Client: The target is type III pantothenate kinase from Gammaproteobacteria.

Target sequence: MILIDIGNTRIKWAEQQAGNLGKMHALAYLNANIDLLLGAAWQQLSKPESIYLACVGAQRIKQQVMYIAYQLWPDIIIQEITTQKYAHGVRNAYPDYTRLGVDRWLSMVAAYHYYTRPVCIVSCGSALTLDIIDELGQHLGGMIMPGLNLLQQALSKGTANLNSCSEQYPRGLANDTQAAIYNGNLNAIKGFIEQGLAQYKNPVQLILTGGDAEFLADSLKLVAIIDARLVLKGLSLVAKE

Starting minibinder: MKLTEEQEETLEKYVKEAKEAKKRTGEPPYKGLNKILKYLAENIDDPDDFKKLQFELITEVMNS

Co-folded model of the target and the binder:
């Protein structure tokens, strides 16, 4: 089978064979020809038995992805996975459970299944999201802020001189504007994670996912499980039912 | 639980590196611990095997 996670800026996918989840692939799509790039990548694959997808991105992107799959494999069955109120031992905290992004839902399902409970999941992508699941599978809610790239873009109007955004500066107060922005953003992210963890009185297993996970773990000196495939692992669990 | 020879060798290397970093700095070896945990998440699919290896390897590093 093929498992697909359609985010706001990227399409992530992996093959699963005999219950084994394969390598994750990622495609940035905002300024790209999706039909060409995804079609070329999938043309080399054997026909999957089925496709499972989750989408928090634009419906147009989902329709393009499905169209490409149908062009390659005309009789393919595609199932869309959506957020649930209760499933896989996890209870959604949102009064309207459909308002919780399916990517966050699938991350919670995967983390609760694979890792020591309670769990705190921080997704380090375009947005930074934090969710906590207790020992009994109750979602306690979450927090959302802009991710590192969006934070940098918010003050860099016109995108001039973003070259040093990835540089490491001495932490704390700075005497240079780019260093002050960079350190301020990292301190805000550190505070977000620390304050989220403080909402639960007992130790939790911290899990980081998303493109910036490894960078943030290192920069903030966090001990965490880094699992880039967390959403796809959640899709894999839901697909087995 | 049976690790492949490659997996066992890689984990032994990462544990050794984490122990050396802890000895050198006197602090929790954040990079080394995360490298071990990331490798386990990428390569160990059974949740019970993951939790067992996590406990054993992290304890070995932190008790060094």
């Amino acid at each position: 089978m093929i498992l697909i996670d359609i985010g706001n800026t990227r399409i992530k996918w992996a093959e699963q064979q005999a219950g084994n989840l394969g390598k994750m692939h990622a495609l940035a799509y905002l300024n790209a020809n999706i039909d060409l790039l995804l079609g070329a990548a999938w043309q080399q694959l054997s026909k999957p038995e089925s496709i499972y997808l989750a989408c928090v991105g634009a419906q147009r992107i989902k329709q393009q992805v499905m169209y490409i799959a149908y062009q390659l494999w005309p009789d393919i069955i595609i199932q869309e996975i959506t957020t649930q109120k209760y499933a896989h031992g996890v209870r959604n905290a949102y009064p309207d459970y459909t308002r919780l992004g399916v990517d966050r839902w699938l991350s919670m399902v995967a983390a609760y299944h694979y890792y020591t409970r309670p769990v705190c999941i921080v997704s380090c992508g375009s947005a930074l999201t934090l969710d906590i699941i207790d020992e009994l599978g109750q979602h306690l809610g979450g927090m959302i802020m802009p991710g590192l790239n969006l934070l940098q873009q918010a003050l860099s109007k016109g995108t001039a001189n973003l070259n040093s955004c990835s540089e490491q500066y001495p932490r704390g107060l700075a005497n240079d504007t780019q260093a002050a922005i960079y350190n301020g953003n990292l301190n805000a992210i550190k505070g977000f994670i620390e304050q989220g963890l403080a909402q639960y009185k007992n130790p939790v297993q911290l899990i980081l996912t998303g493109g910036d996970a490894e960078f943030l773990a290192d920069s903030l000196k966090l001990v965490a499980i880094i699992d880039a495939r967390l959403v796809l692992k959640g899709l894999s669990l839901v697909a087995k039912e | 639980m049976k690790l492949t020879e490659e997996q066992e060798e890689t984990l032994e290397k990462y544990v050794k590196e984490a122990k050396e970093a802890k000895k050198r700095t006197g602090e929790p070896p954040y990079k080394g611990l995360n490298k071990i945990l990331k490798y386990l998440a990428e390569n160990i699919d059974d949740p019970d095997d993951f939790k067992k290896l996590q406990f054993e390897l992290i304890t070995e590093v932190m008790n060094s």

Consultant: Each effect rests on how a computer model rates the interface, so structures and outcomes alike are predicted, not measured.

Client: What does p.Ala41Gln do to the binder?

Consultant: It is expected to reduce affinity sharply. Ala41, in the binder's second helix, rests against target Asp227, and its backbone hydrogen-bonds to target Lys233. Gln keeps the first contact but loses the second. Binder Lys38 also leaves target Ile226, and binder Glu42 loses its backbone hydrogen bond to target Arg229. A long, polar side chain may fit poorly here, though the lost contacts need not be the cause.

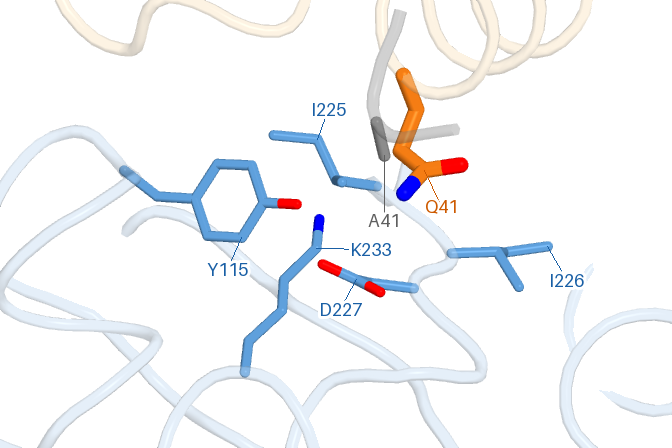
The p.Ala41Gln site, with the old side chain in gray, the new one in orange, and target residues including Asp227 and Lys233 in blue. In every panel, a dashed line is a polar contact in that particular model; some don't hold up in repeat predictions, and the text doesn't count them.

Client: How about p.Asn34Leu together with p.Glu42Trp?

Consultant: Computed binding goes far down. Both sit in the second helix, where Asn34 hydrogen-bonds to the target backbone at Leu222 and Ala224, and Glu42 makes the backbone bond to Arg229. The mutant has no reliable placement, so its contacts are unknown. Leucine's side chain cannot hydrogen-bond and tryptophan adds much bulk, but either edit could be responsible.

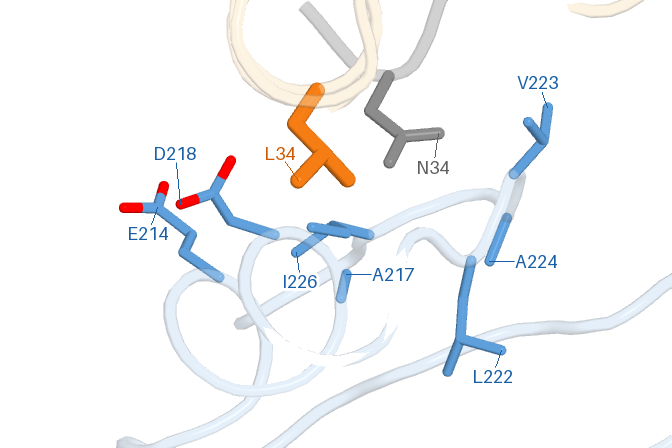
The p.Asn34Leu site, with target residues including Leu222, Val223 and Ala224.

Client: And p.Gln54Ala?

Consultant: That is expected to hurt badly. Gln54, in the binder's third helix, hydrogen-bonds to Gln205 on a target strand. Alanine has neither the reach nor the polar group to do so, which may be why the predicted complex becomes uncertain.

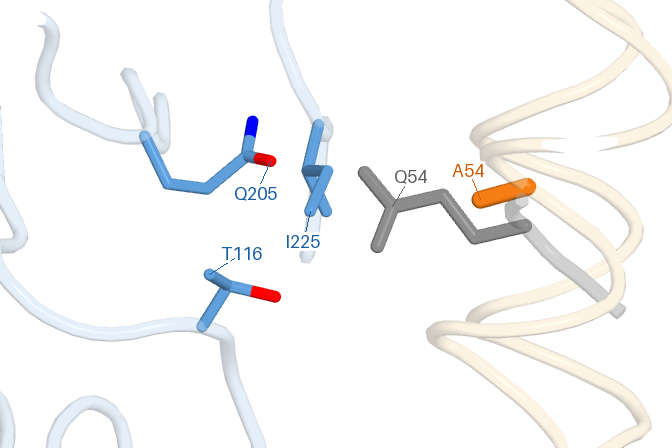
The p.Gln54Ala site, with target Thr116, Gln205 and Ile225.

Client: What happens with p.Lys38Arg plus p.Pro47Thr?

Consultant: The pair is expected to reduce affinity greatly. Lys38, in the second helix, forms a salt bridge with target Glu214 and lies against Ile226, while Pro47, in the third, sits against target Tyr114. No dependable arrangement emerges for the mutant. Arginine keeps the charge but has a broader tip, and threonine replaces a rigid ring with a polar group. Their effects cannot be separated.

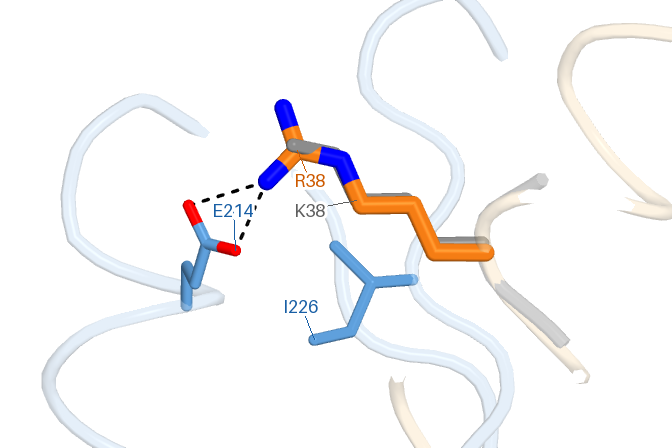
The p.Lys38Arg site, with target Glu214 and Ile226.

Client: What about p.Gln54His?

Consultant: Computed binding drops steeply, and the binder's position is left unresolved. Histidine can hydrogen-bond, but its ring holds the donor and acceptor differently from glutamine's flexible amide. The bond to target Gln205 probably depends on reach and geometry as well as polarity.

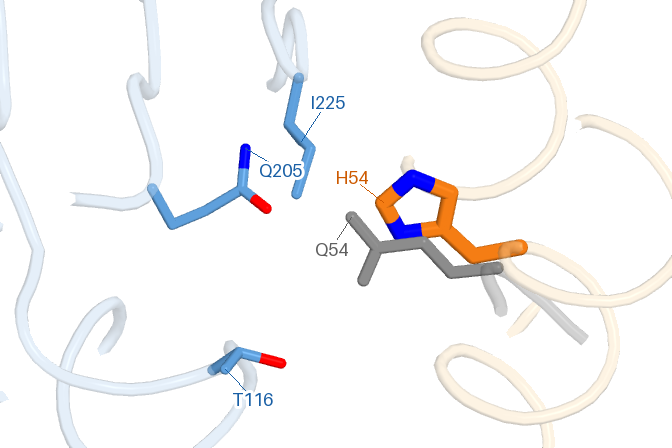
The p.Gln54His site, with target Thr116, Gln205 and Ile225.

Client: How does p.Pro28Val with p.Glu42Asp fare?

Consultant: This mutant is expected to enhance affinity, and it becomes the working design. Pro28, in a binder loop, has no consistent target contact, whereas Val28 grazes target Val223. Asp42 keeps the backbone hydrogen bond to target Arg229, while binder Lys38 loses its salt bridge with Glu214. A little extra nonpolar contact or a freer loop might contribute, but the contacts do not clearly explain the gain, and neither edit can be credited alone.

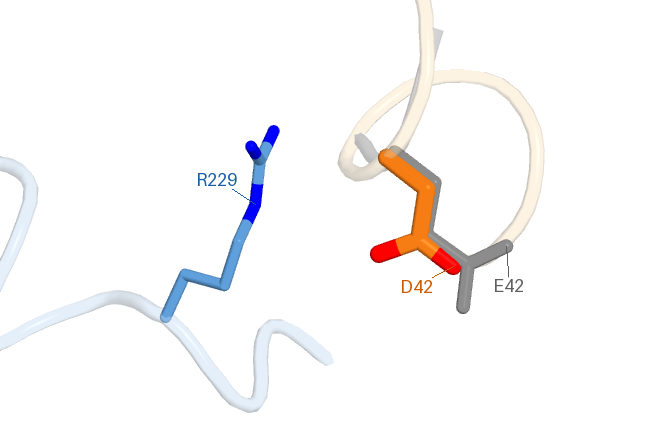
The p.Glu42Asp site, with target Arg229.

Client: On that working design, what does p.Gln54Tyr do?

Consultant: It is expected to hurt severely. Glutamine's hydrogen bond to target Gln205 has no identifiable replacement, because the mutant cannot be placed with confidence. Tyrosine carries its hydroxyl on a large, rigid ring. With alanine and histidine also faring poorly, the site appears to prefer glutamine's particular length and amide.

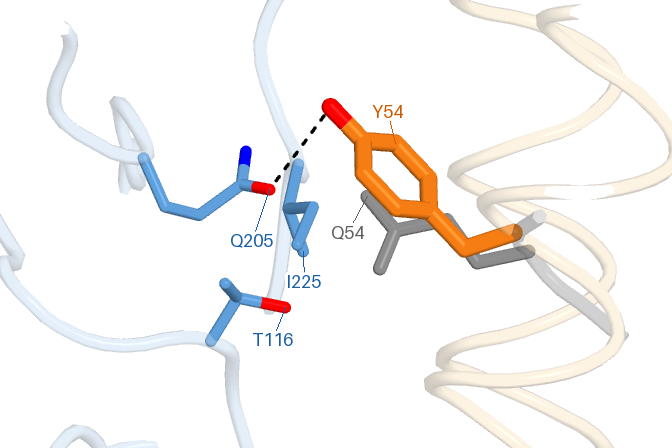
The p.Gln54Tyr site, with target Thr116, Gln205 and Ile225.

Client: And p.Asn34Asp?

Consultant: Computed binding falls a long way, with no trustworthy model of the complex. Aspartate is almost the same shape as asparagine, but it is negative and cannot donate a side-chain hydrogen bond. The target backbone at Leu222 and Ala224 likely needs that donor, since backbone carbonyls can only accept. That would also fit the earlier mutant containing Leu34.

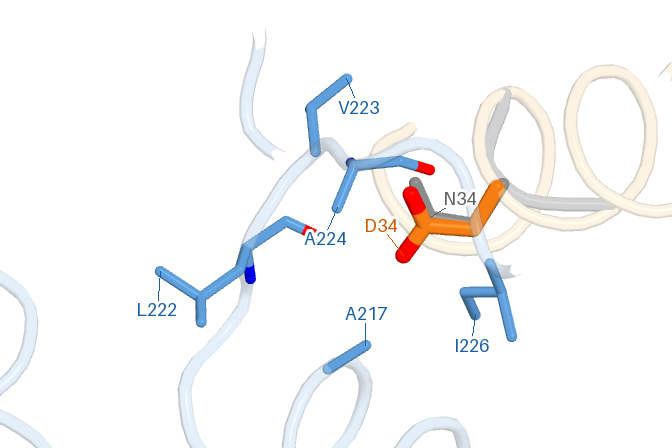
The p.Asn34Asp mutant laid onto the earlier design's pose, with target residues including Leu222 and Ala224.

Client: What comes of combining p.Tyr30Arg and p.Lys51Asn?

Consultant: Together they are expected to reduce affinity substantially. In the working design, Tyr30 of the second helix lies against target Asp218 and Lys221, and Lys51 of the third leans on target Tyr115. Where the mutant sits is unclear. Arginine would put a positive charge near Lys221 in place of a ring, and asparagine lacks lysine's long hydrocarbon stem. Either could matter.

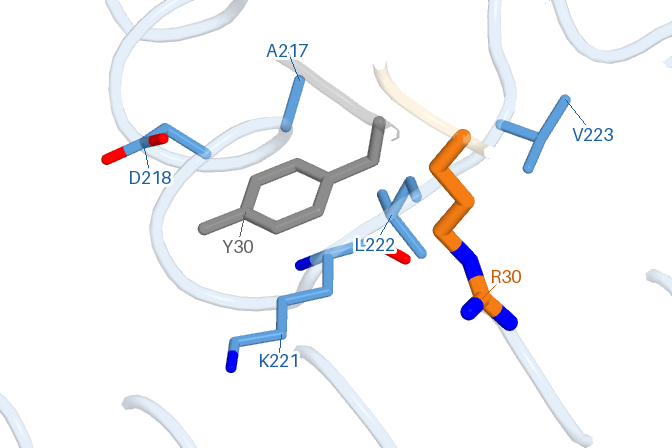
The p.Tyr30Arg site, with target residues including Asp218 and Lys221.

Client: What is the effect of p.Lys31Glu?

Consultant: A large fall in computed binding. Lys31, in the second helix, only brushes target Asp218, but Glu31 brings a negative charge close to that acid. Repulsion is the likely cause, and it is not offset by binder Lys38 regaining its salt bridge with Glu214. Even a lightly contacting position can be sensitive to charge.

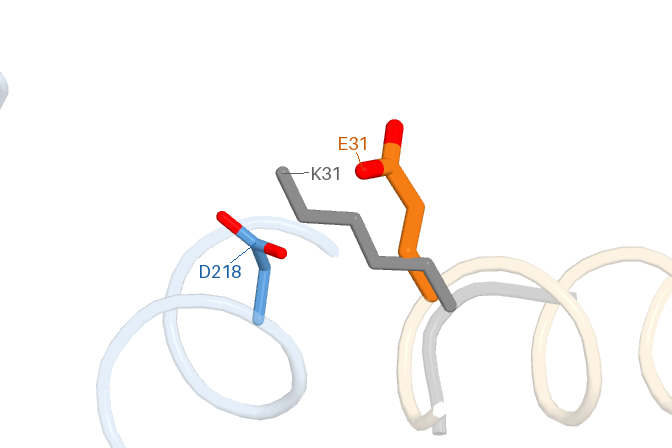
The p.Lys31Glu site, with target Asp218.

Client: How about p.Tyr30Leu?

Consultant: On its own, this edit is expected to hurt a great deal, and no convincing bound arrangement remains. Leucine is hydrophobic but lacks tyrosine's flat face and hydroxyl. The broad ring probably covers target Asp218 and Lys221 in a way that neither leucine nor arginine reproduces.

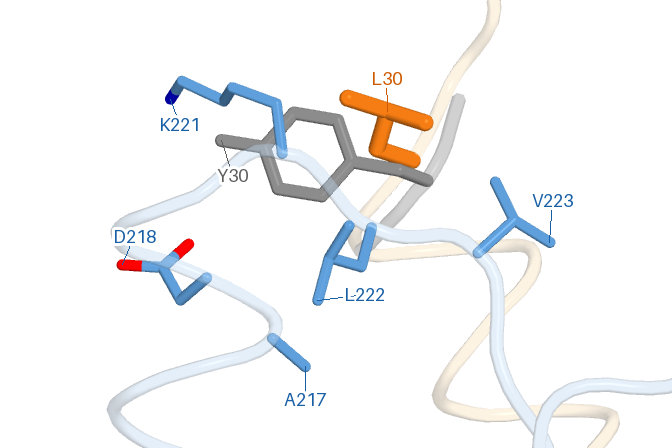
The p.Tyr30Leu site, with target residues including Asp218 and Lys221.

Client: And p.Phe50Ala?

Consultant: Computed binding goes down heavily. Phe50, in the third helix, nestles against target Tyr115 and Ile225, joining two separate stretches of the target chain. The model cannot settle on a placement for the mutant, presumably because a methyl group leaves most of that hydrophobic space empty.

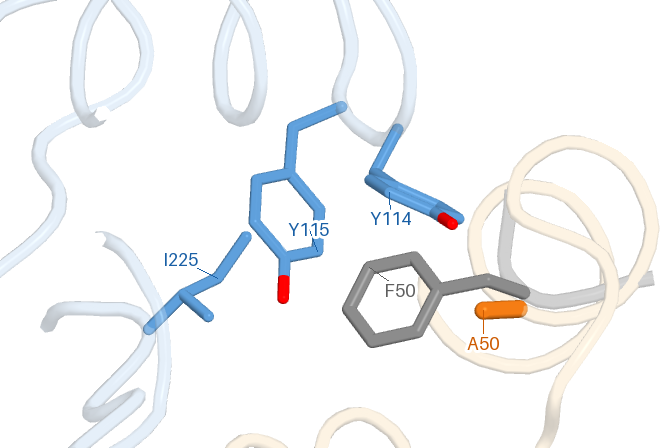
The p.Phe50Ala mutant laid onto the earlier design's pose, with target Tyr114, Tyr115 and Ile225.

Client: What does p.Ala41Val do?

Consultant: It is expected to help, and it joins Val28 and Asp42 in the working design. Val41 still rests against target Asp227, without alanine's backbone bond to Lys233. Binder Lys38 regains its salt bridge with Glu214 in place of simple packing against Glu214 and Ile226. Binder Asp42 loses its bond to Arg229, and binder Lys51 comes near the like-charged target Arg117.

The Gln41 mutant also loses the Lys233, Ile226 and Arg229 contacts, so those losses cannot explain the opposite outcomes. A compact, nonpolar side chain may simply fit better, although the two edits are made on different backgrounds.

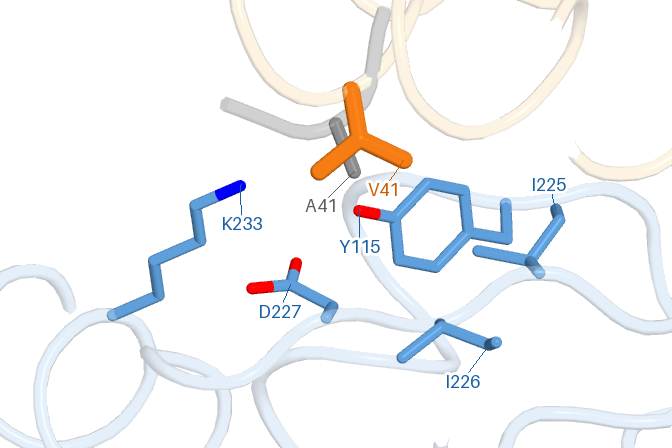
The p.Ala41Val site, with target residues including Tyr115, Ile225, Asp227 and Lys233.

Client: What about p.Leu37Arg?

Consultant: Affinity is expected to be much reduced. Leu37, in the second helix, lies against target Ile225, and arginine does too, so the contacts alone do not explain the drop. A plausible reason is the cost of partly burying a charge against a hydrophobic residue.

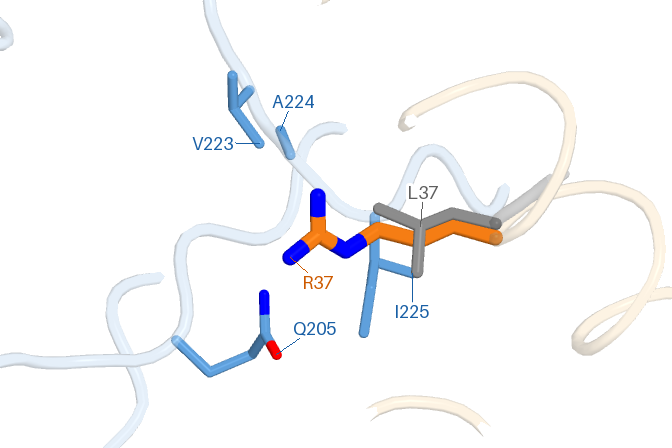
The p.Leu37Arg site, with target Gln205, Val223, Ala224 and Ile225.

Client: And p.Asp45Glu?

Consultant: Computed binding is essentially unchanged, so the edit is not carried forward. Asp45, in the loop between the binder's second and third helices, just skims target Tyr114. Glu45 skims both Tyr114 and Arg229. Lengthening an acid at the rim of the interface seems to matter little.

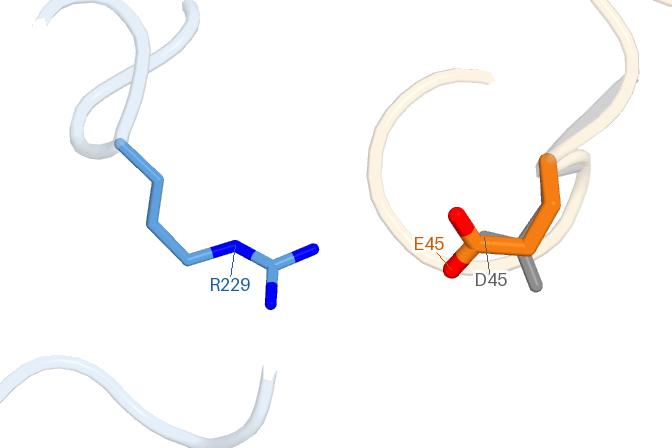
The p.Asp45Glu site, with target Arg229.

Client: Which design comes out best overall?

Consultant: The one carrying p.Pro28Val, p.Glu42Asp and p.Ala41Val. Its computed binding is far above that of the starting design, and its interface is predicted with confidence.

Final sequence: MKLTEEQEETLEKYVKEAKEAKKRTGEVPYKGLNKILKYLVDNIDDPDDFKKLQFELITEVMNS

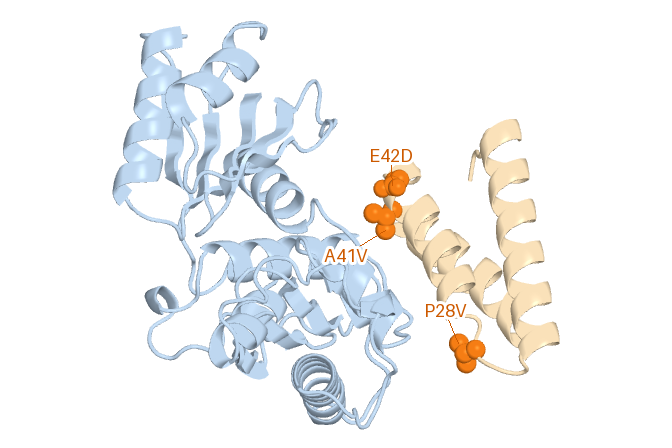
The whole final complex, with the target in pale blue, the binder in pale orange, and side chains that differ from the start as orange spheres.

Client: So what does this target want from a binder?

Consultant: The predictions favor a hydrophobic center with precisely matched polar groups around it. Binder Leu37 and Phe50 cover target Ile225, with Phe50 also meeting Tyr115, and binder Leu33 covers Val223, though Leu33 is never varied. Position 30 appears to need a broad ring such as tyrosine against target Asp218 and Lys221, and position 41 a compact nonpolar side chain such as valine beside Asp227.

Two binder amides supply hydrogen bonds: Asn34 to the target backbone at Leu222 and Ala224, and Gln54 to Gln205. In the final model, binder Lys31 and Lys38 form salt bridges with target Asp218 and Glu214. Binder Pro47 and Lys51 rest against Tyr114 and Tyr115. Positions 38, 47 and 51 change only in paired edits, so their individual needs are less certain, as are the separate contributions of Val28 and Asp42.

The predictions disfavor an acid facing target Asp218, arginine against Ile225, a long polar side chain at binder position 41, shrinking Tyr30 or Phe50, and replacing either amide, even with a close relative.